A lone lysine stood out at the binding site of this Hpt domain-containing protein from Lentisphaerota, the only basic residue on a surface rich in carboxylates and aliphatic side chains.

The target sequence: MVGIFPFDRDIWGAEKEGVAMKAEIRQYIVEELELDDEETIVMLLDSYTESLNKNLELLRESLQAGNITEAVGVAHAMKGASANIGAQPFFEVCRAIELVLKSGDVATGKKLLGDLLAMHEAFLREAL

The starting minibinder, 67 residues long: RRRSRRRLVAFLERLRELLREAGDGDPEAYRLYFAGFDAILEMYVRERRRRRRRRRRRRRRRRRRRR

Folding the sequences together gives this model.
């Protein structure tokens, strides 16, 4: 950790992204889905998080194994779930991964997976 | 509205129970969980969109009648 605090990525970046992503999903659940019960909101967030955890594992494994058809299917499922729960940043990255893999650009797909893994790690640190 | 919410919650709880019963690391249980979660969420989202479209059409009709 460097002695200059204003640009410490672990403190500033994680805190901002943490409040932004899960709060955005909550707002979507309340406003767009009209579900304002806290127990339901937490259940949806937990379920989405578990889906993300497993699908990221599958996406990474399928790309490592060269199973591009499987990787496309996993990215497609992640894209759909993200759109339906209002996780716009995850939706955009998953959409991009799906598109580049379909075009045969595996190298870009792997790079985007790296970005998605970083986003996911930050997401897990966010408060519910 | 309350009925739809209860169906969503009950379905999600059932899926989580099935995952626990199958045990950690069972690929088929995880596949069923993801498919079920995605399907029920998509169905709920589609119903919300239908209700919004119906409300917008009713507002347009009421505005035209007042003219």
């Amino acid at each position: 950790m460097v002695g200059i605090f204003p640009f410490d990525r672990d403190i500033w970046g994680a805190e901002k992204e943490g409040v932004a992503m899960k709060a955005e999903i909550r707002q979507y659940i309340v406003e767009e889905l009209e579900l304002d019960d806290e127990e339901t909101i937490v259940m949806l967030l937990d379920s989405y998080t578990e889906s993300l955890n497993k699908n990221l594992e599958l996406l990474r494994e399928s790309l490592q194994a060269g199973n591009i058809t499987e990787a496309v299917g996993v990215a497609h499922a992640m894209k759909g779930a993200s759109a339906n729960i209002g996780a716009q940043p995850f939706f955009e990255v998953c959409r991009a991964i799906e598109l580049v893999l379909k075009s045969g650009d595996v190298a870009t797909g792997k790079k985007l997976l790296g970005d998605l893994l970083a986003m996911h790690e930050a997401f897990l640190r966010e408060a519910l | 509205r309350r009925r739809s919410r209860r169906r969503l919650v009950a379905f999600l709880e059932r899926l989580r129970e099935l995952l626990r019963e199958a045990g950690d690391g069972d690929p088929e249980a995880y596949r069923l969980y993801f498919a079920g979660f995605d399907a029920i969420l998509e169905m709920y989202v589609r119903e919300r969109r239908r209700r919004r479209r119906r409300r917008r059409r009713r507002r347009r009709r009421r505005r035209r009648r007042r003219r």

Every structure and every effect on binding described here came from computation rather than experiment. Each design was made from the best one so far, called the parent.

The first design carried L12Y/R52M, one edit in each binder helix. The starting binder had no reliable placement on the target, so its residues had no assignable partners. For this variant, binding probably deteriorated, and the placement stayed uncertain.

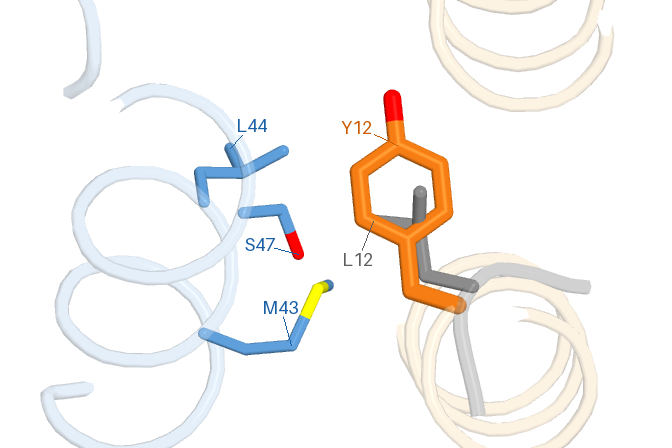
L12Y with target M43, L44 and S47; the old side chain is gray, the new one orange and the target residues blue. Throughout, dashed lines are the polar contacts of just the one model drawn; the text counts only contacts that most of the models share.

Y30R/Y33W replaced two tyrosines of helix 2 with a cation and a larger ring. Predicted binding stayed about where it was, still without a settled pose, and the parent was kept.

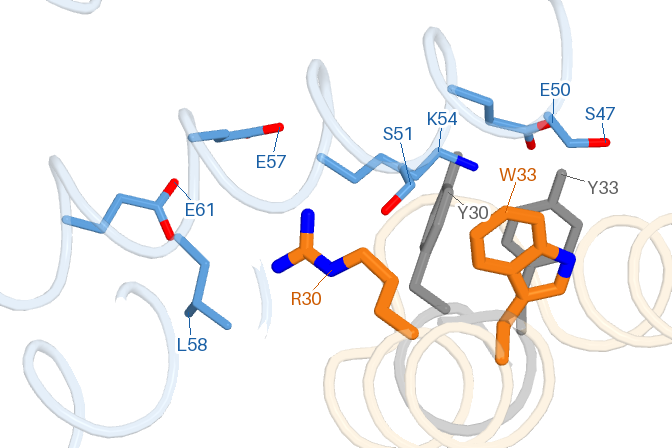
Y30R/Y33W with target S47, E50, S51, K54, E57, L58 and E61.

R5L/L41I removed a charge from helix 1 and moved a side-chain branch in helix 2. The model indicated impaired binding, with no dependable contacts to explain it.

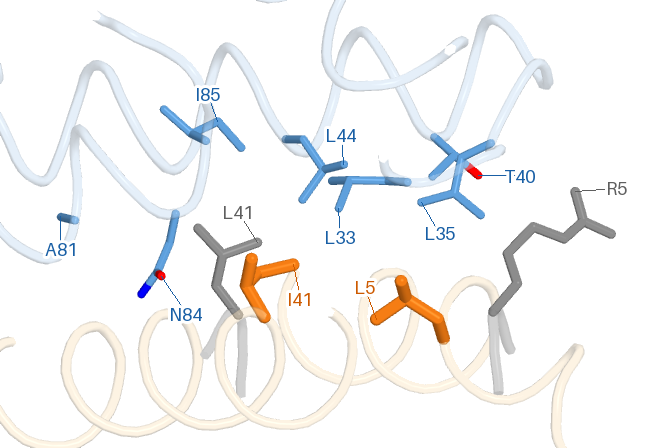
R5L/L41I with target L33, L35, T40, L44, A81, N84 and I85.

Y33F/F37L took a hydroxyl and an aromatic ring from helix 2. Computed affinity decreased relative to the parent, and the interface remained undefined.

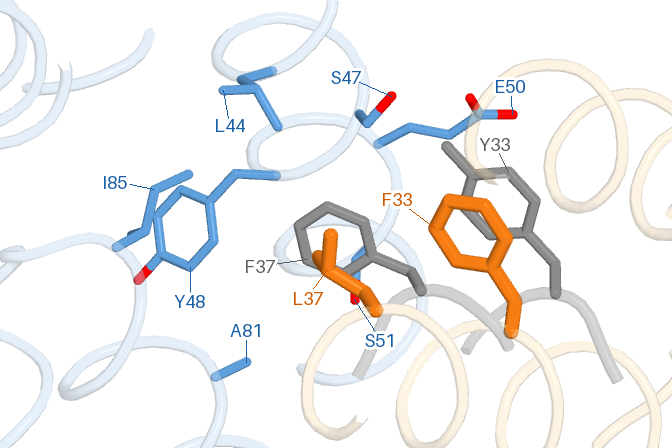
Y33F/F37L with target L44, S47, Y48, E50 and S51.

V9T/F34M put a hydroxyl in helix 1 and a flexible thioether in helix 2. The variant was predicted to be about as good a binder as the parent. It too lacked a clear pose and was set aside.

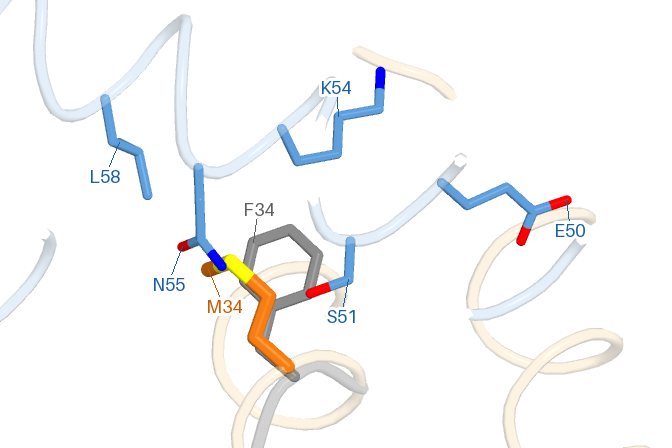
F34M with target E50, S51, K54, N55 and L58.

Y33H/F37M exchanged two large rings of helix 2 for an imidazole and a thioether. Binding probably weakened, for reasons the uncertain structure could not reveal.

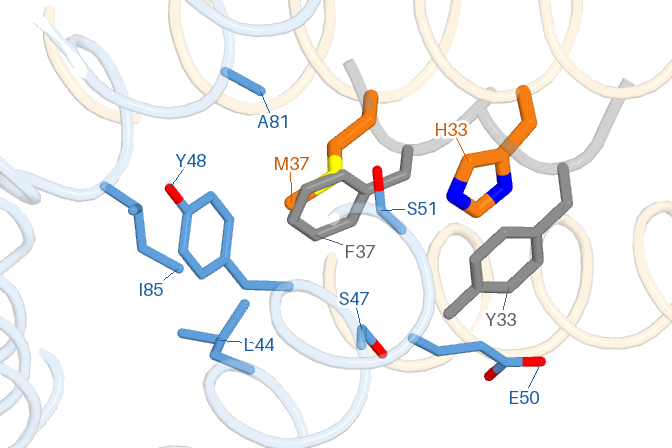
Y33H/F37M with target L44, S47, Y48, E50 and S51.

Y33F/L41D removed the tyrosine hydroxyl again and turned a leucine into a carboxylate. With this pair, modelled binding got worse, and no trustworthy pose emerged.

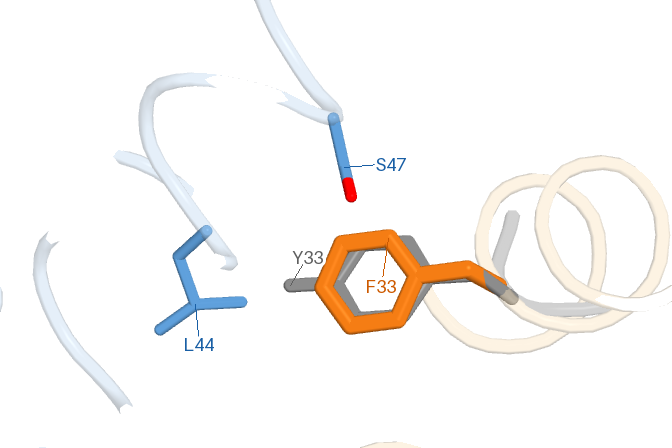
Y33F with target L44 and S47, the old binder superimposed on the new pose.

R1L/F34L placed leucines at the binder's N-terminus and in helix 2. The model indicated greatly improved binding, and this design became the parent. In the now well-defined complex, binder L34 nestled against target S51, K54 and N55, while binder L1 only grazed target E34. Leucine may have fitted the target helix better than a rigid ring, although neither edit was tested alone.

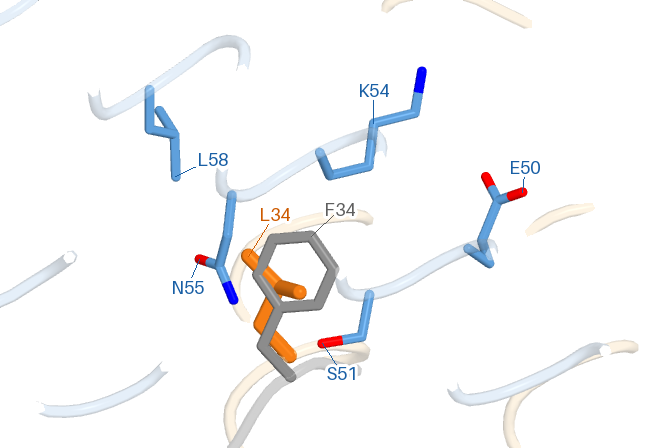
F34L with target E50, S51, K54, N55 and L58.

L12T/L19S altered two helix 1 leucines, the first resting on target M43 and L44, the second on target E50. Predicted affinity fell sharply relative to the parent. The threonine reached only M43, the serine scarcely met E50, and binder R5 lost its salt bridge to target D37. The short, polar replacements probably buried too little surface.

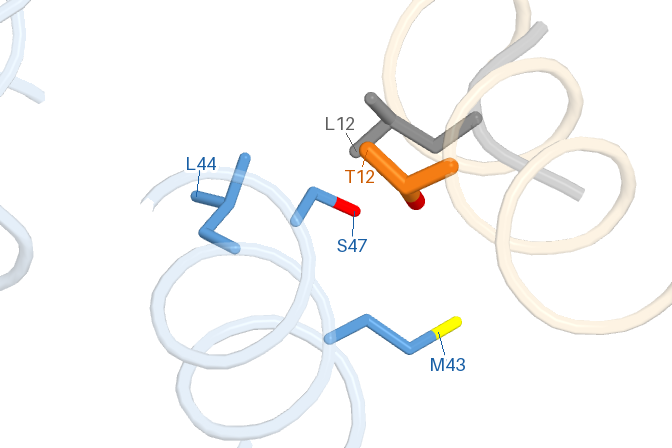
L12T with target M43, L44 and S47.

Y30Q/L34F replaced a tyrosine lying against target E50 and K54, along with the leucine beside target S51, K54 and N55. The variant was predicted to be a far worse binder than the parent. Glutamine only brushed K54, and phenylalanine traded N55 for E50. This agreed with a preference for leucine at binder position 34, though the lost tyrosine packing may also have mattered.

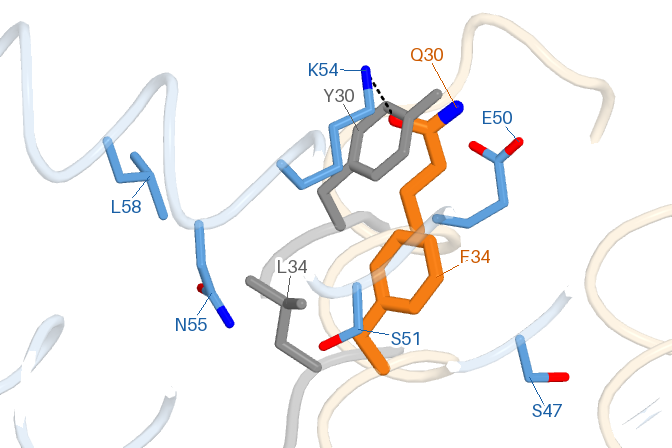
Y30Q/L34F with target S47, E50, S51, K54, N55 and L58.

L12F/R48L enlarged the leucine on target M43 and L44 and removed a helix 2 arginine that leaned on target L33. Binding probably deteriorated severely. Both new side chains kept those partners, but binder L19 and Y33 lost packing against target E50 and S47, respectively. The bulkier ring may have displaced the binder slightly.

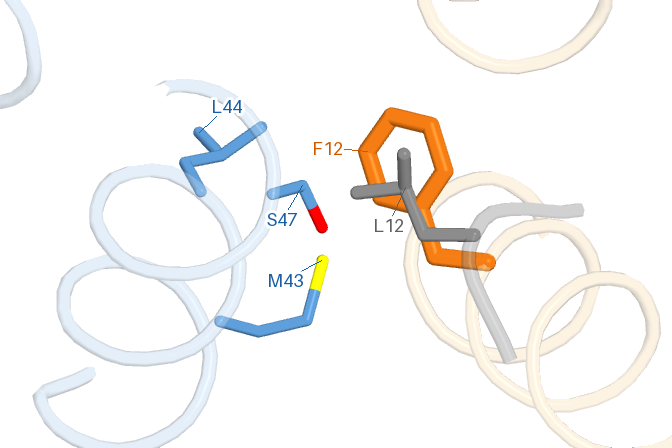
L12F with target M43, L44 and S47.

E13R/R48V reversed a helix 1 charge beside target M43 and shortened the side chain on target L33. Here, expected binding stayed roughly level, and the parent was retained. Binder R13 paired with target E39, while V48 made only glancing contact. The loss of the bridge from binder R5 to target D37 may have offset the gain.

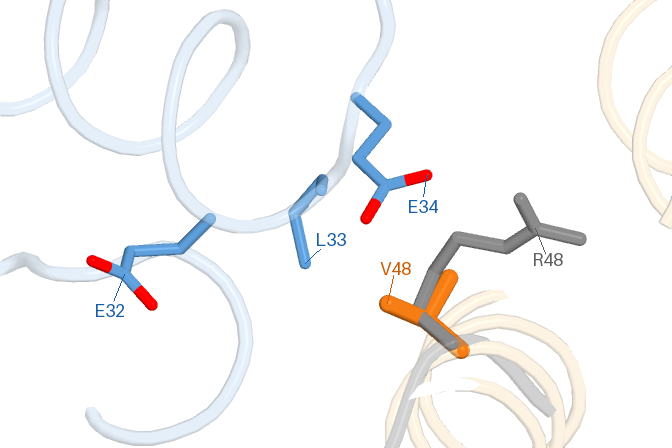
R48V with target E32, L33 and E34.

L12V/R52K trimmed the leucine on target M43 and L44 and replaced a helix 2 arginine that bridged target E32 and E34. The model indicated strongly impaired binding. Valine no longer reached L44, and lysine held E32 alone. Either loss could have been responsible: valine is shorter than leucine, and an amine spans two carboxylates less readily than a guanidinium group.

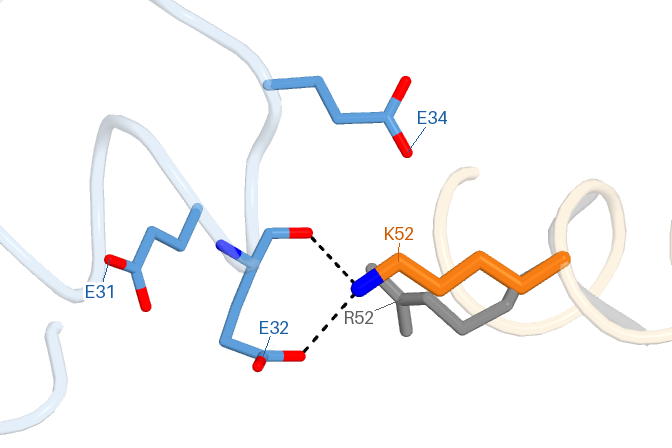
R52K with target E31, E32 and E34.

E13P/Y33A changed the glutamate beside target M43 and a tyrosine that covered target S47, E50 and S51 while hydrogen-bonding to the S47 backbone. Computed affinity dropped far below the parent's. Proline still touched M43, but alanine made no lasting contact. Both the missing ring and proline's tendency to disrupt helices were plausible causes.

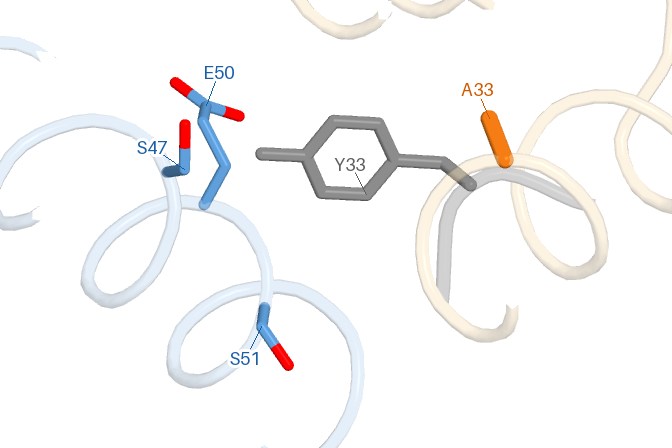
Y33A with target S47, E50 and S51.

R5K/G25R altered the arginine that met target L35 and D37, plus a loop glycine with no steady partner. This variant was a worse predicted binder than the parent. Lysine kept L35 but lost the D37 salt bridge, and binder R25 found no stable contact. The loop may also have needed glycine's flexibility.

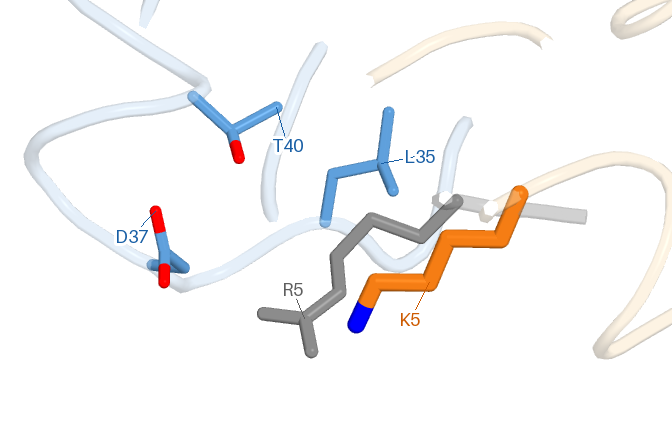
R5K with target L35, D37 and T40.

R16F/Y44M replaced a helix 1 arginine that skimmed target M43 and S47, and a helix 2 tyrosine that lay on target L33 and L35 and hydrogen-bonded to the L33 backbone. Binding probably deteriorated greatly. The binder could no longer be placed reliably, perhaps because methionine could not reproduce the tyrosine's combined packing and hydrogen bonding, though the edits were not separated.

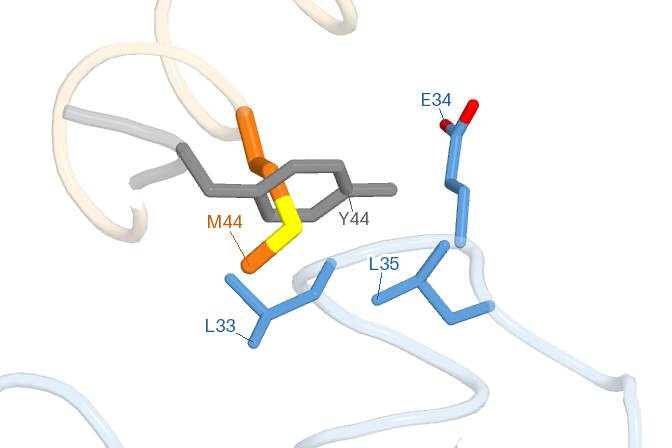
Y44M with target L33, E34 and L35.

R5K/Y30R again changed the arginine at target L35 and D37, now together with the tyrosine on target E50 and K54. With these edits, predicted binding got better, and the design became the parent. Binder R30 lay along target K54 and L58 and formed salt bridges to target E57 and E61, while K5 preserved its predecessor's contacts. The new ion pairs were the likelier source of the gain, although Y30R was never tested alone and had brought no evident benefit alongside Y33W in the starting binder.

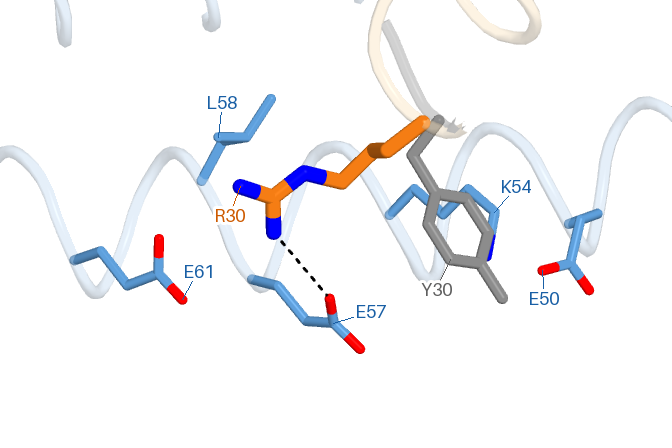
Y30R with target E50, K54, E57, L58 and E61.

E21S/A35D changed one residue in each helix, neither in steady contact with the target. Modelled affinity decreased relative to the new parent. Binder D35 paired with target K54, but binder L19 lost its hold on that lysine, and K5 parted from target D37. The added ion pair apparently did not repay these losses.

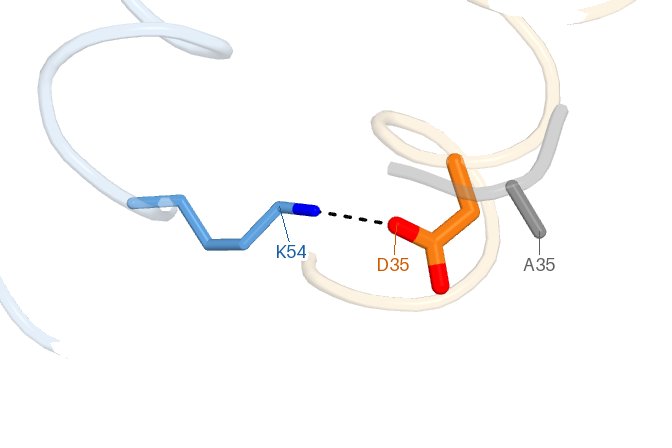
A35D with target K54.

E13R/R48V was then applied to this parent, whose glutamate touched target M43 and whose arginine met target L33 and bridged to E34. The variant was predicted to bind about as well as the parent and was not kept. Binder R13 again paired with target E39 and V48 retained L33, but the bridges from binder positions 48 and 5 disappeared, suggesting another even exchange.

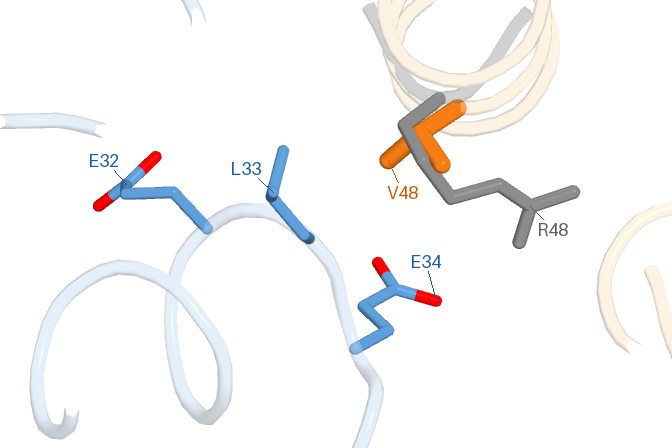
R48V with target E32, L33 and E34.

The best design overall carried R1L/R5K/Y30R/F34L and was predicted to bind far better than the start: LRRSKRRLVAFLERLRELLREAGDGDPEARRLYLAGFDAILEMYVRERRRRRRRRRRRRRRRRRRRR

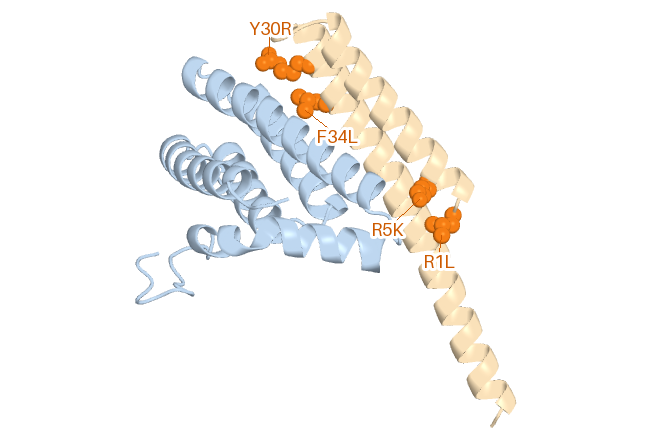
The final complex, with the target pale blue, the binder pale orange and side chains that differ from the start as orange spheres.

The predictions favored a closely fitted hydrophobic center flanked by positive charges. In binder helix 2, that meant leucine at 34 against target S51, K54 and N55, and tyrosines at 33 and 44 hydrogen-bonding to the backbone at target S47 and L33. Binder F37 met target Y48, and binder L41 and V45 covered target N84. Helix 1 supplied leucines at 12, on target M43, and 19, on target E50 and K54. At the edges, long basic side chains suited the target's carboxylates: binder R30 reached E57 and E61, R52 reached E32 and E34, and K5 reached D37. Binder positions 13 and 48 tolerated a joint change.

Because all edits came in pairs, single-position preferences remained inferences. Within that limit, the predictions disfavored resizing binder L12, restoring phenylalanine at 34, stripping the ring from 33 or 44, putting proline in helix 1, and gaining a salt bridge at the expense of existing packing.